The target was the bacterial nucleoid-associated protein HKN46_06690.

Target sequence: MGMRPQDMQRLMQQAQQMQAQLQSAQAELATQEFTGSAGGGVVTATVLGSGKVVSVSIDPSVIDPEDPEMLGDLVTAAVNAAIDNASSAAESQMGGLTDGLDLGGLLG

Starting nanobody (numbered sequentially along the chain, as is the target): EVQLVESGGGLVQAGESLRLSCAASGSSVRFFEMGWYRQPPGKQREGVAAILGKSRTIYAESVKGRFAISKANAKNTVYLQMNSLRPEDTAVYYCKVENRVGEYWGQGTQVTVSS

Predicted structure:
């Protein structure tokens, strides 16, 4: 690969701009809310892109003292669904940012 | 992996009965929901009946008193007894099960009620 000084400088600028865009996107995602639900909507959970759980909303109809395991399962399912949605959004956003970078010129 | 085996659909006349069954296998994690949904021709899928947790049952208003849901815990199998069938009960019926990991759907079985 016969790189001129101007080509090297352009690749470094692209890499620096890419890193800044990734950091900004990650910071925005970390505070963005994502929801998930279970049992057809009787339990919903909200998480941040950072992984922190913000809230869990439970329909009183599924609160049964004789079956506490059901409620635990419903909450777990709702939180897992919210985390999966956050992960999918992160993958889509990161994929979009990497598509414009010409790594082939640098990596060979 | 979770597998669902549905059976019991068919063609019947109004006023007759059918029993659907759905056997779930391939999960080491208990299901907190086992139930049935249906999709009538040209309409969106709607809930029919479900067992939540150990024994709590829920029914759509349109089927209360006519349909009965039950399960055999040792077999991980859910049944839907459909009595006094009406033409408006015509739909593809789907088994659904859900645990703390995910939800799983059967392939669907056709129920047709002629007048």
């Amino acid at each position: 690969m016969g790189m001129r000084p101007q080509d090297m400088q352009r690749l470094m600028q692209q890499a620096q701009q890419m890193q800044a865009q990734l950091q900004s996107a990650q910071a925005e995602l970390a505070t963005q809310e994502f929801t998930g639900s279970a049992g057809g909507g009787v339990v919903t959970a909200t998480v941040l892109g950072s992984g922190k759980v913000v809230s869990v909303s439970i329909d009183p109809s599924v609160i049964d003292p004789e079956d506490p395991e059901m409620l635990g399962d419903l909450v777990t399912a709702a939180v897992n669904a919210a985390i999966d949605n956050a992960s999918s959004a992160a993958e889509s956003q990161m994929g979009g940012l990497t598509d414009g970078l010409d790594l082939g010129g640098l990596l060979g | 992996e979770v597998q669902l085996v549905e059976s019991g659909g068919g063609l019947v006349q109004a006023g007759e009965s059918l029993r659907l069954s759905c056997a779930a296998s391939g999960s080491s994690v208990r299901f907190f929901e086992m139930g049935w949904y249906r999709q009538p021709p040209g309409k969106q899928r709607e809930g029919v009946a479900a067992i939540l947790g150990k024994s709590r049952t829920i029914y759509a208003e349109s089927v209360k008193g006519r349909f009965a849901i039950s399960k055999a815990n040792a077999k991980n199998t859910v049944y839907l007894q459909m009595n006094s069938l009406r033409p408006e009960d015509t739909a593809v019926y789907y088994c659904k099960v859900e645990n703390r990991v995910g939800e799983y759907w059967g392939q669907g079985t056709q129920v047709t009620v002629s007048s």

All structures and outcomes here came from a prediction model rather than from measurement, and real binding may differ.

The first step made two substitutions in the binder's CDR2, L52E and G53L, and predicted binding was sharply reduced. Leu52 had grazed the target's Val62 and Met70, and Gly53 its Asp67 and Met70. The variant could not be placed reliably. A charge beside those hydrophobic residues may have been costly, as may a bulky side chain in place of glycine.

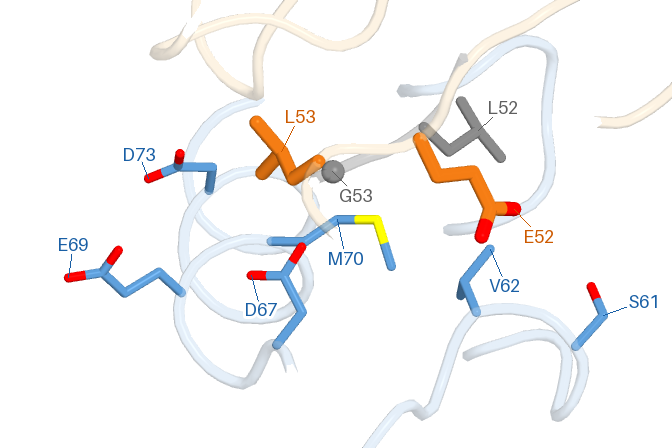
L52E and G53L overlaid on the earlier pose near the target's Val62, Asp67 and Met70, with old side chains gray, new ones orange and target residues blue. Dashes in these pictures mark polar contacts in a single prediction; a bond that most other predictions lack is treated as absent in the text.

Next came G53Y with R56I, also in CDR2, which was inferior to the parent sequence by the score. The binder's Arg56 had formed a salt bridge with the target's Asp64 and a hydrogen bond to the backbone of Ser61. Isoleucine can make neither, and tyrosine may have crowded position 53, but without a dependable pose the cause stayed open.

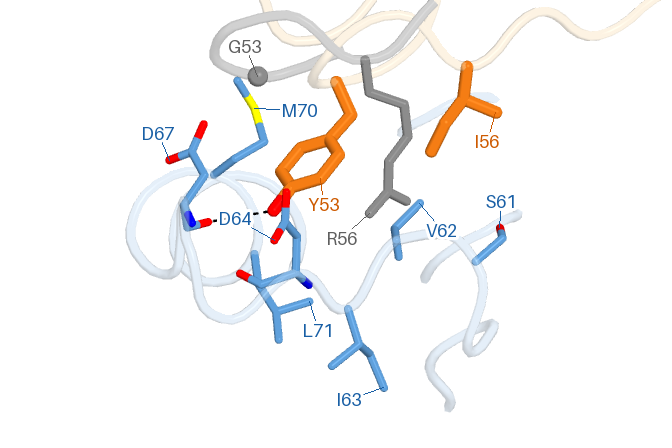
G53Y and R56I with the target's Ser61, Asp64, Asp67 and Met70.

Pairing F32Y in CDR1 with R56Q reduced predicted binding. The binder's Phe32 had rested against Asp73, Leu74 and Ala77 on a target helix. Tyrosine added a hydroxyl to that partly nonpolar spot, while glutamine removed the charge facing the target's Asp64. Either could have mattered, since the pose was again uncertain.

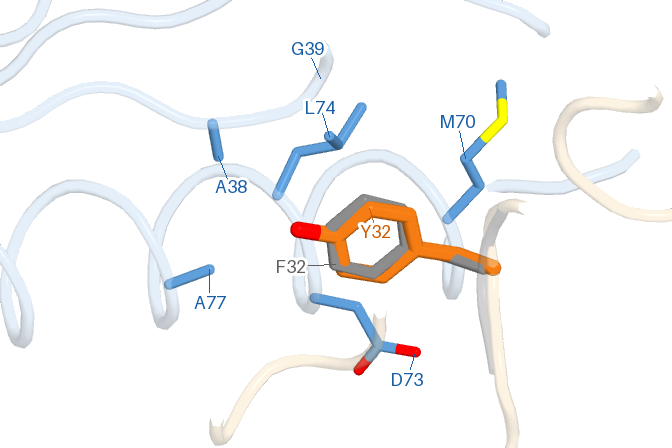
F32Y beside the target's Asp73, Leu74 and Ala77.

With F32A and E33F in CDR1, predicted binding improved. Ala32 still met the target's Asp73 and Leu74, though not Ala77, and Phe33 lay against the target's Gly39, which Glu33 had only brushed. The binder's Leu52 gained contact with Gly39 and Leu74, and its Arg56 with Ser61, while its Arg100 lost a salt bridge to Asp73. Trading an acid for a ring plausibly suited an acidic target with an exposed glycine loop. Both substitutions entered the parent sequence.

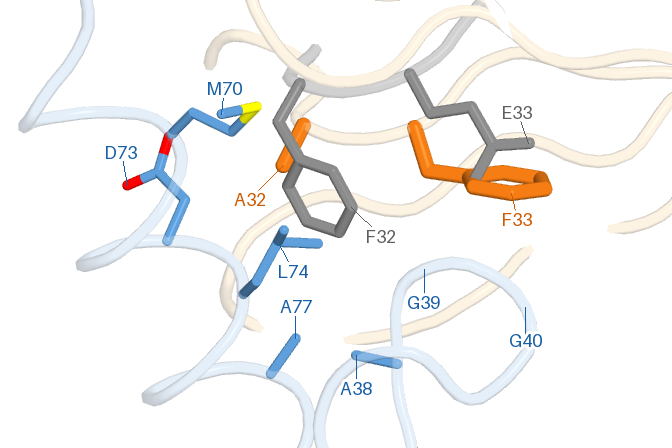
F32A and E33F near the target's Gly39, Asp73, Leu74 and Ala77.

The reversal A32F, together with I58R in CDR2, left predicted binding essentially unchanged. Phe32 recovered the target's Ala77, Arg58 came only lightly against Gly39 and Val42, and the binder's Arg56 shifted its packing from Ser61 to Asp64. Position 32 seemed to accept either size, hinting that Phe33 had mattered more in the previous step, though I58R clouded the comparison. The parent sequence was retained.

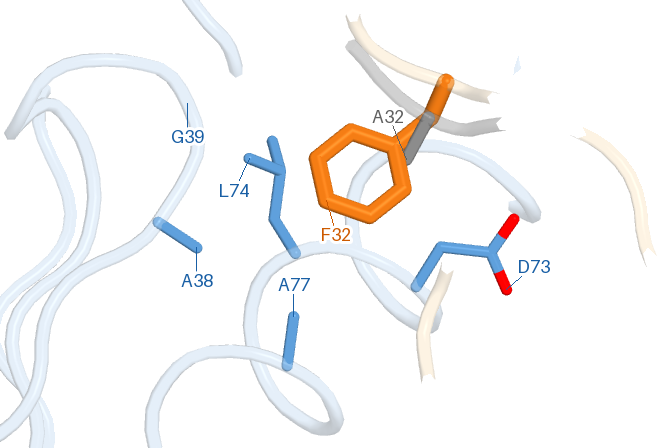
A32F facing the target's Asp73, Leu74 and Ala77.

L52Y and I58K, both in CDR2, gave a design superior by the score. Leu52 had touched the target's Gly39 and Leu74. Tyr52 spanned Gly39, Val42, Val62 and Met70 and hydrogen-bonded to the Gly39 backbone, a good use of a nonpolar ring with a polar tip. Lys58 formed a salt bridge with the target's Asp59, where isoleucine had found no lasting partner. Meanwhile, the binder's Ala32 let go of Asp73, and its Arg56 leaned on Asp64 instead of Ser61. This became the parent sequence.

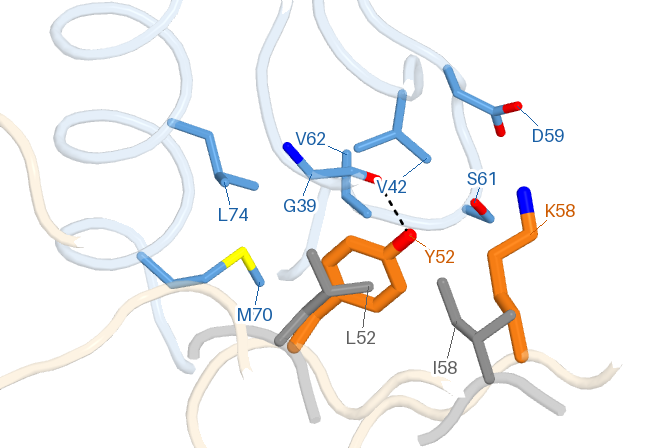
L52Y and I58K among the target's Gly39, Val42, Asp59, Val62 and Met70.

The following step combined R30H in CDR1 with K58P, and predicted binding was greatly reduced. Arg30 had formed salt bridges with Glu69 and Asp73 on the target helix, whereas histidine, shorter and mostly neutral, merely touched Glu69. Pro58 gave up the bridge to Asp59. The binder's Arg56 also lost Asp64, and its Tyr52 lost Met70. Removing charge pairs on both sides of the site was a likely cause.

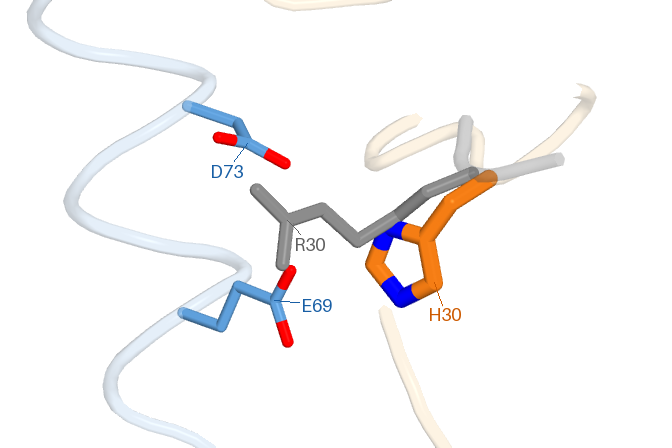
R30H beside the target's Glu69 and Asp73.

G53D, with R100S in CDR3, was far inferior by the score. The binder's Arg100 had lain along the target's Asp73 and Thr76, with backbone hydrogen bonds to Ala77 and Asn80. No trustworthy pose emerged. Serine probably covered too little of the helix, and the new aspartate may have been repelled by the target's Asp67.

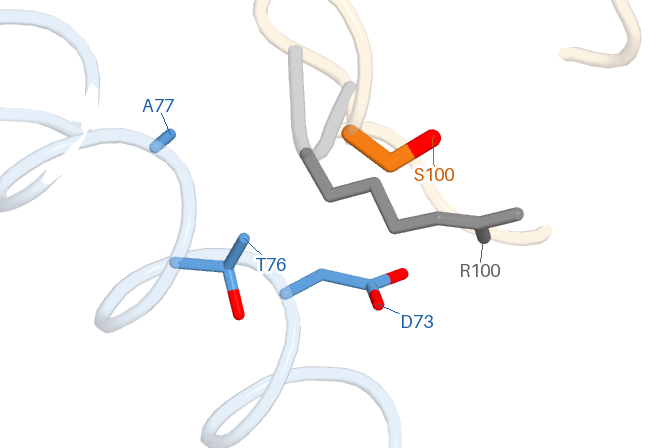
R100S overlaid on the earlier pose near the target's Asp73, Thr76 and Ala77.

Predicted binding was reduced by R56K and the CDR3 substitution N99H. Lys56 still touched the target's Asp64 but made neither arginine's salt bridge nor its hydrogen bond to Ser61. His99, like the asparagine before it, only skimmed Ala77, and the binder's Ala32 regained Asp73. A positive charge alone apparently could not reproduce arginine's fit at position 56.

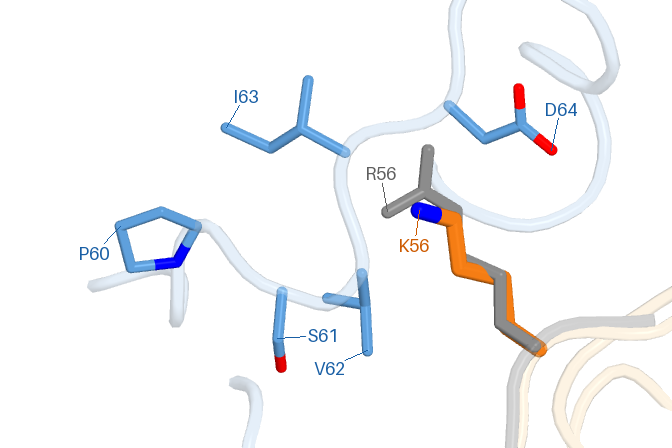
R56K near the target's Ser61 and Asp64.

F33N and R56Y came next, leaving predicted binding much reduced. The parent sequence had held Phe33 against the target's Gly39 and Arg56 against the loop carrying Ser61 and Asp64. The variant's placement was uncertain, so one could only infer that asparagine offered too little surface, or that a rigid ring fitted that loop poorly.

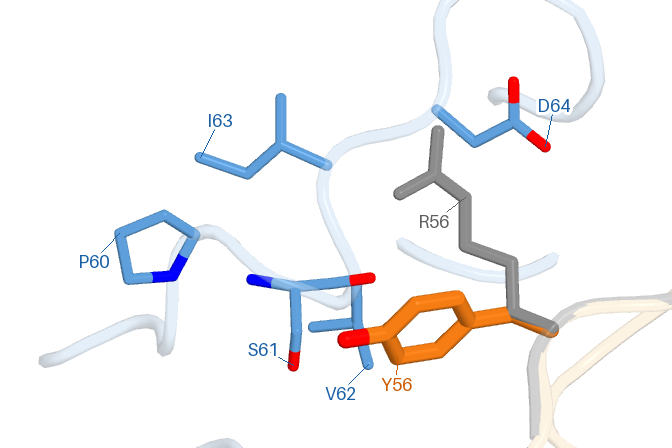
R56Y overlaid on the earlier pose by the target's Ser61, Val62 and Asp64.

R56I, this time with V101L in CDR3, improved predicted binding. Ile56 surrendered arginine's salt bridge and hydrogen bond but nestled against the target's Val62 and Asp64, while the binder's Lys58 picked up a hydrogen bond to Ser61. Leu101 stayed as marginal to the target's Asn80 as valine had been. Compact hydrophobic contact may have outweighed an exposed charge pair. The earlier loss with R56I could therefore have come from G53Y or from the different parent sequence. Both substitutions were carried forward.

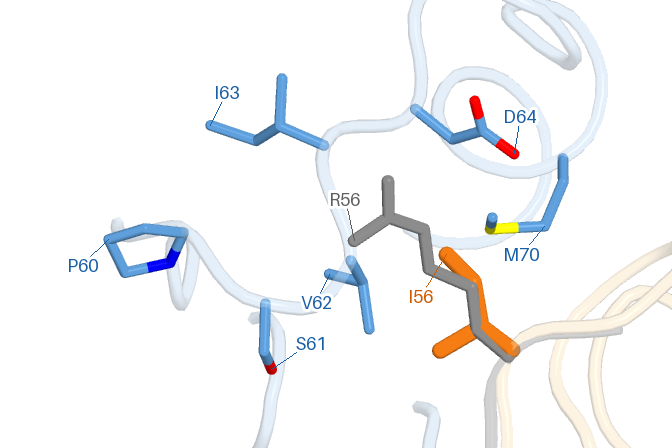
R56I against the target's Val62 and Asp64.

G53E with R100S proved markedly inferior by the score. The nanobody was modelled in a different pose, with Glu53 hydrogen-bonding to the target's Ser87 and touching Glu91. Ser100, far from arginine's place on Asp73 and Thr76, just reached Gln23, Gln26 and Ala27. These contacts more likely signalled loss of the original fit than a useful second site.

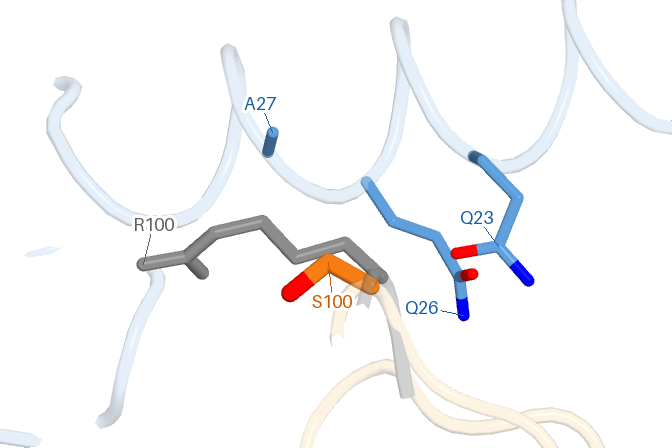
R100S near the target's Gln23, Gln26 and Ala27, with the old binder overlaid on the new pose.

Two CDR1 substitutions, R30T and F33H, reduced predicted binding. Thr30 made no stable contact, so the salt bridges to the target's Glu69 and Asp73 were gone, and the binder's Lys54 lost its hold on Asp67. His33 covered Gly39 as phenylalanine had, which made position 30 the likelier source of the decline.

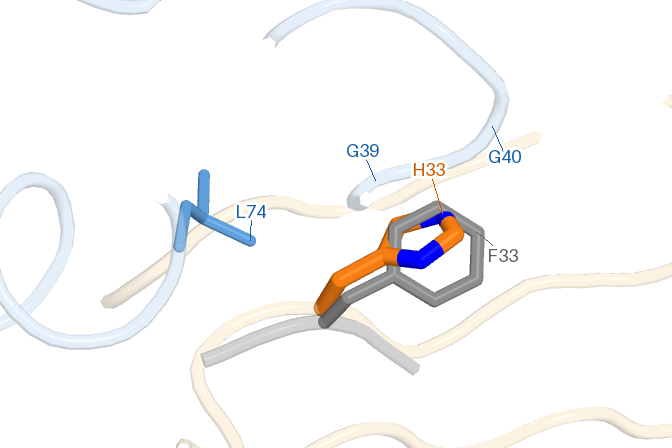
F33H beside the target's Gly39 and Gly40.

At the same positions, R30G and F33L were far inferior by the score. Gly30 offered nothing to the target's Glu69 or Asp73, although Leu33 still reached Gly39. The binder's Arg100 gained a salt bridge to Asp73 but lost its backbone hydrogen bond to Asn80, and its Tyr52 parted from Met70. Glycine's flexibility, or the missing ring at position 33, may have added to the cost of losing Arg30.

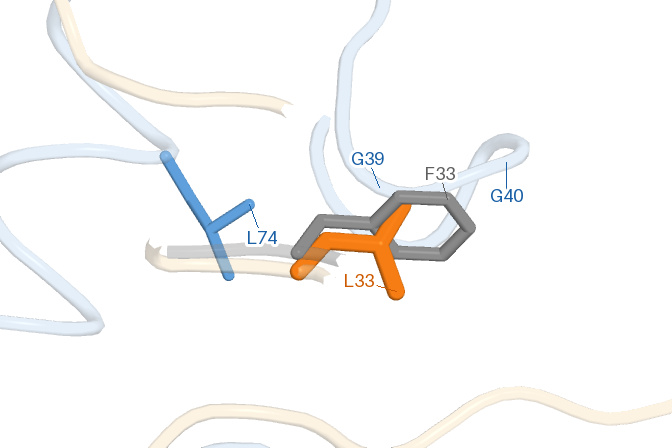
F33L beside the target's Gly39 and Gly40.

In CDR3, E98I and R100G sharply reduced predicted binding. Glu98 had sat against the target's Ala38 and hydrogen-bonded to the Gly39 backbone, which an isoleucine side chain cannot do. Glycine removed the side chain that had covered Asp73 and Thr76. The model settled on no convincing pose, perhaps because the loop had lost two supports at once.

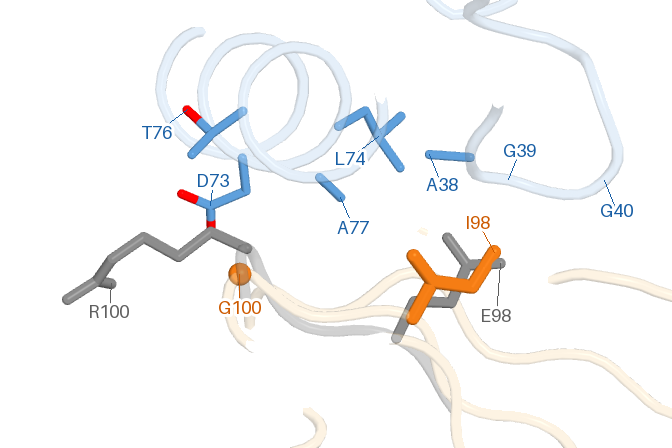
E98I and R100G overlaid on the earlier pose near the target's Ala38, Gly39, Asp73 and Thr76.

The step with I56Y and E98M was also heavily inferior by the score. Tyr56 touched and hydrogen-bonded to the target's Ser61 in place of isoleucine's contacts with Val62 and Asp64. Met98 reached Ala38, Leu74 and Ala77 but dropped the hydrogen bond to Gly39. The binder's Lys58 lost both Asp59 and Ser61, and its Tyr52 lost Met70. The added nonpolar contact apparently could not repay those losses.

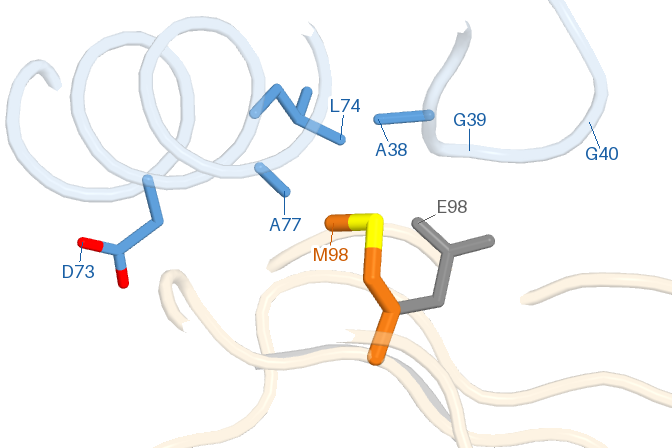
E98M near the target's Ala38, Gly39, Leu74 and Ala77.

After F33Y and R100L, predicted binding was reduced. Tyr33 remained on the target's Gly39, and Leu100 kept arginine's contacts with Asp73 and Thr76 and the backbone hydrogen bond to Asn80. The contacts did not explain the result, although losing a positive charge near an acidic helix may have contributed.

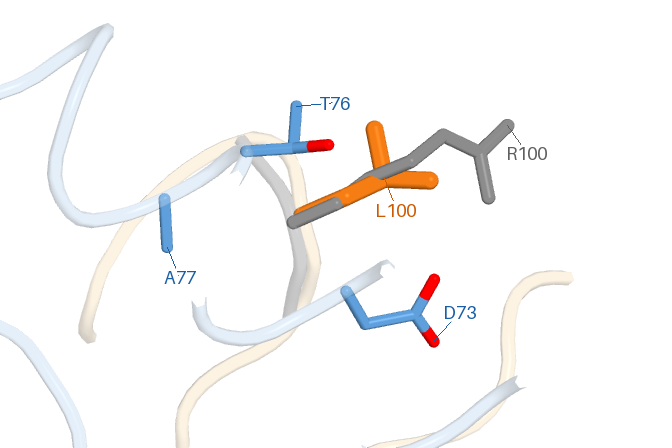
R100L against the target's Asp73 and Thr76.

K54R and I56P in CDR2 left the design far inferior by the score. Lys54 had touched the target's Asp67 and bonded to it through its own backbone. Arg54 turned instead to Glu66, forming a salt bridge and a hydrogen bond. Pro56 left Val62 and Asp64 and scarcely met Ser61. The binder's Arg30 gained a hydrogen bond to the Glu69 backbone, but its Tyr52 lost Met70. Proline may have distorted the loop enough to outweigh the new bonds.

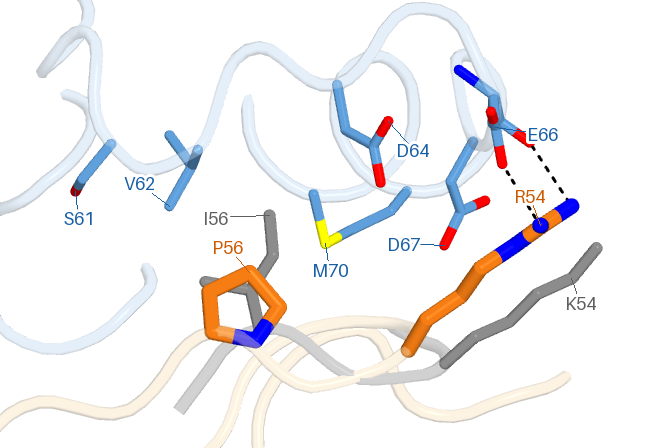
K54R and I56P near the target's Ser61, Val62, Asp64, Glu66 and Asp67.

With I56L and R100Q, predicted binding was strongly reduced. The variant had no reliable pose. Leucine branches differently from isoleucine and may have fitted the target's Val62 and Asp64 less well, while glutamine removed the charge beside Asp73. The two effects could not be separated.

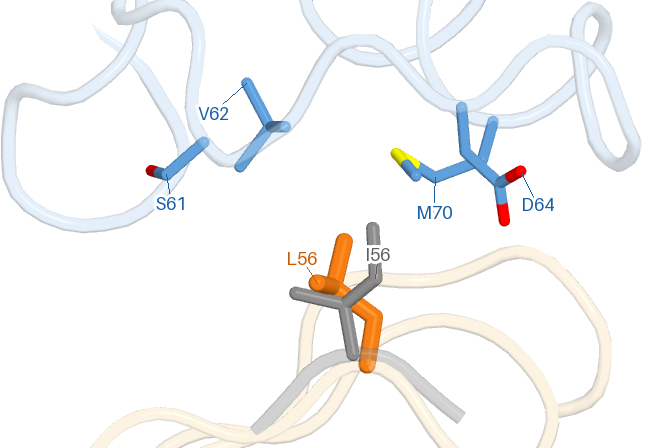
I56L overlaid on the earlier pose near the target's Val62 and Asp64.

The best design overall carried F32A, E33F, L52Y, R56I, I58K and V101L. It was far superior to the starting nanobody by the score, and its predicted interface was moderately confident.

Final sequence: EVQLVESGGGLVQAGESLRLSCAASGSSVRFAFMGWYRQPPGKQREGVAAIYGKSITKYAESVKGRFAISKANAKNTVYLQMNSLRPEDTAVYYCKVENRLGEYWGQGTQVTVSS

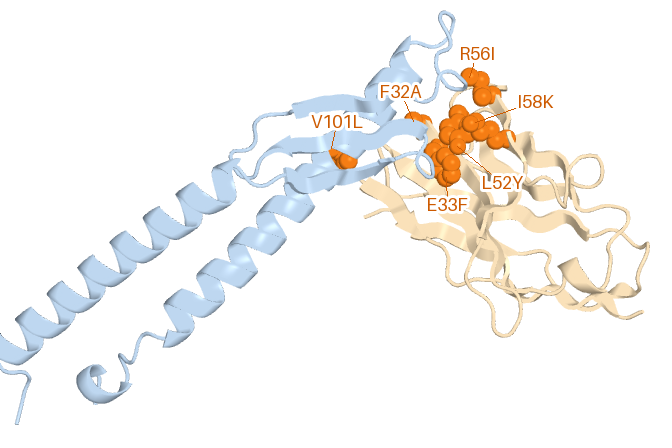
The final complex, with the target pale blue, the binder pale orange and side chains that differ from the start as orange spheres.

The predictions favored a binder with a nonpolar centre and positive charges facing the target's acidic residues. At the centre, that meant Tyr52 spanning the target's Gly39, Val42, Val62 and Met70, Phe33 over Gly39, and the compact, branched Ile56 against Val62 and Asp64. Position 32, near Leu74, appeared to accept alanine or phenylalanine. Around these, the favored design placed Arg30 at the target's Glu69 and Asp73, Lys54 at Asp67, Lys58 at Asp59 and Ser61, and Arg100 along Asp73 and Thr76. The binder's Glu98 was a useful acidic exception, hydrogen-bonding to the Gly39 backbone.

The predictions disfavored variants that replaced the binder's Gly53, Arg30, Glu98 or Arg100, put proline at 56 or 58, or put tyrosine at 56. Loss of the contact between the binder's Tyr52 and the target's Met70 repeatedly accompanied large declines. Because every step changed two residues, these preferences rested on recurring patterns rather than on any substitution tested alone.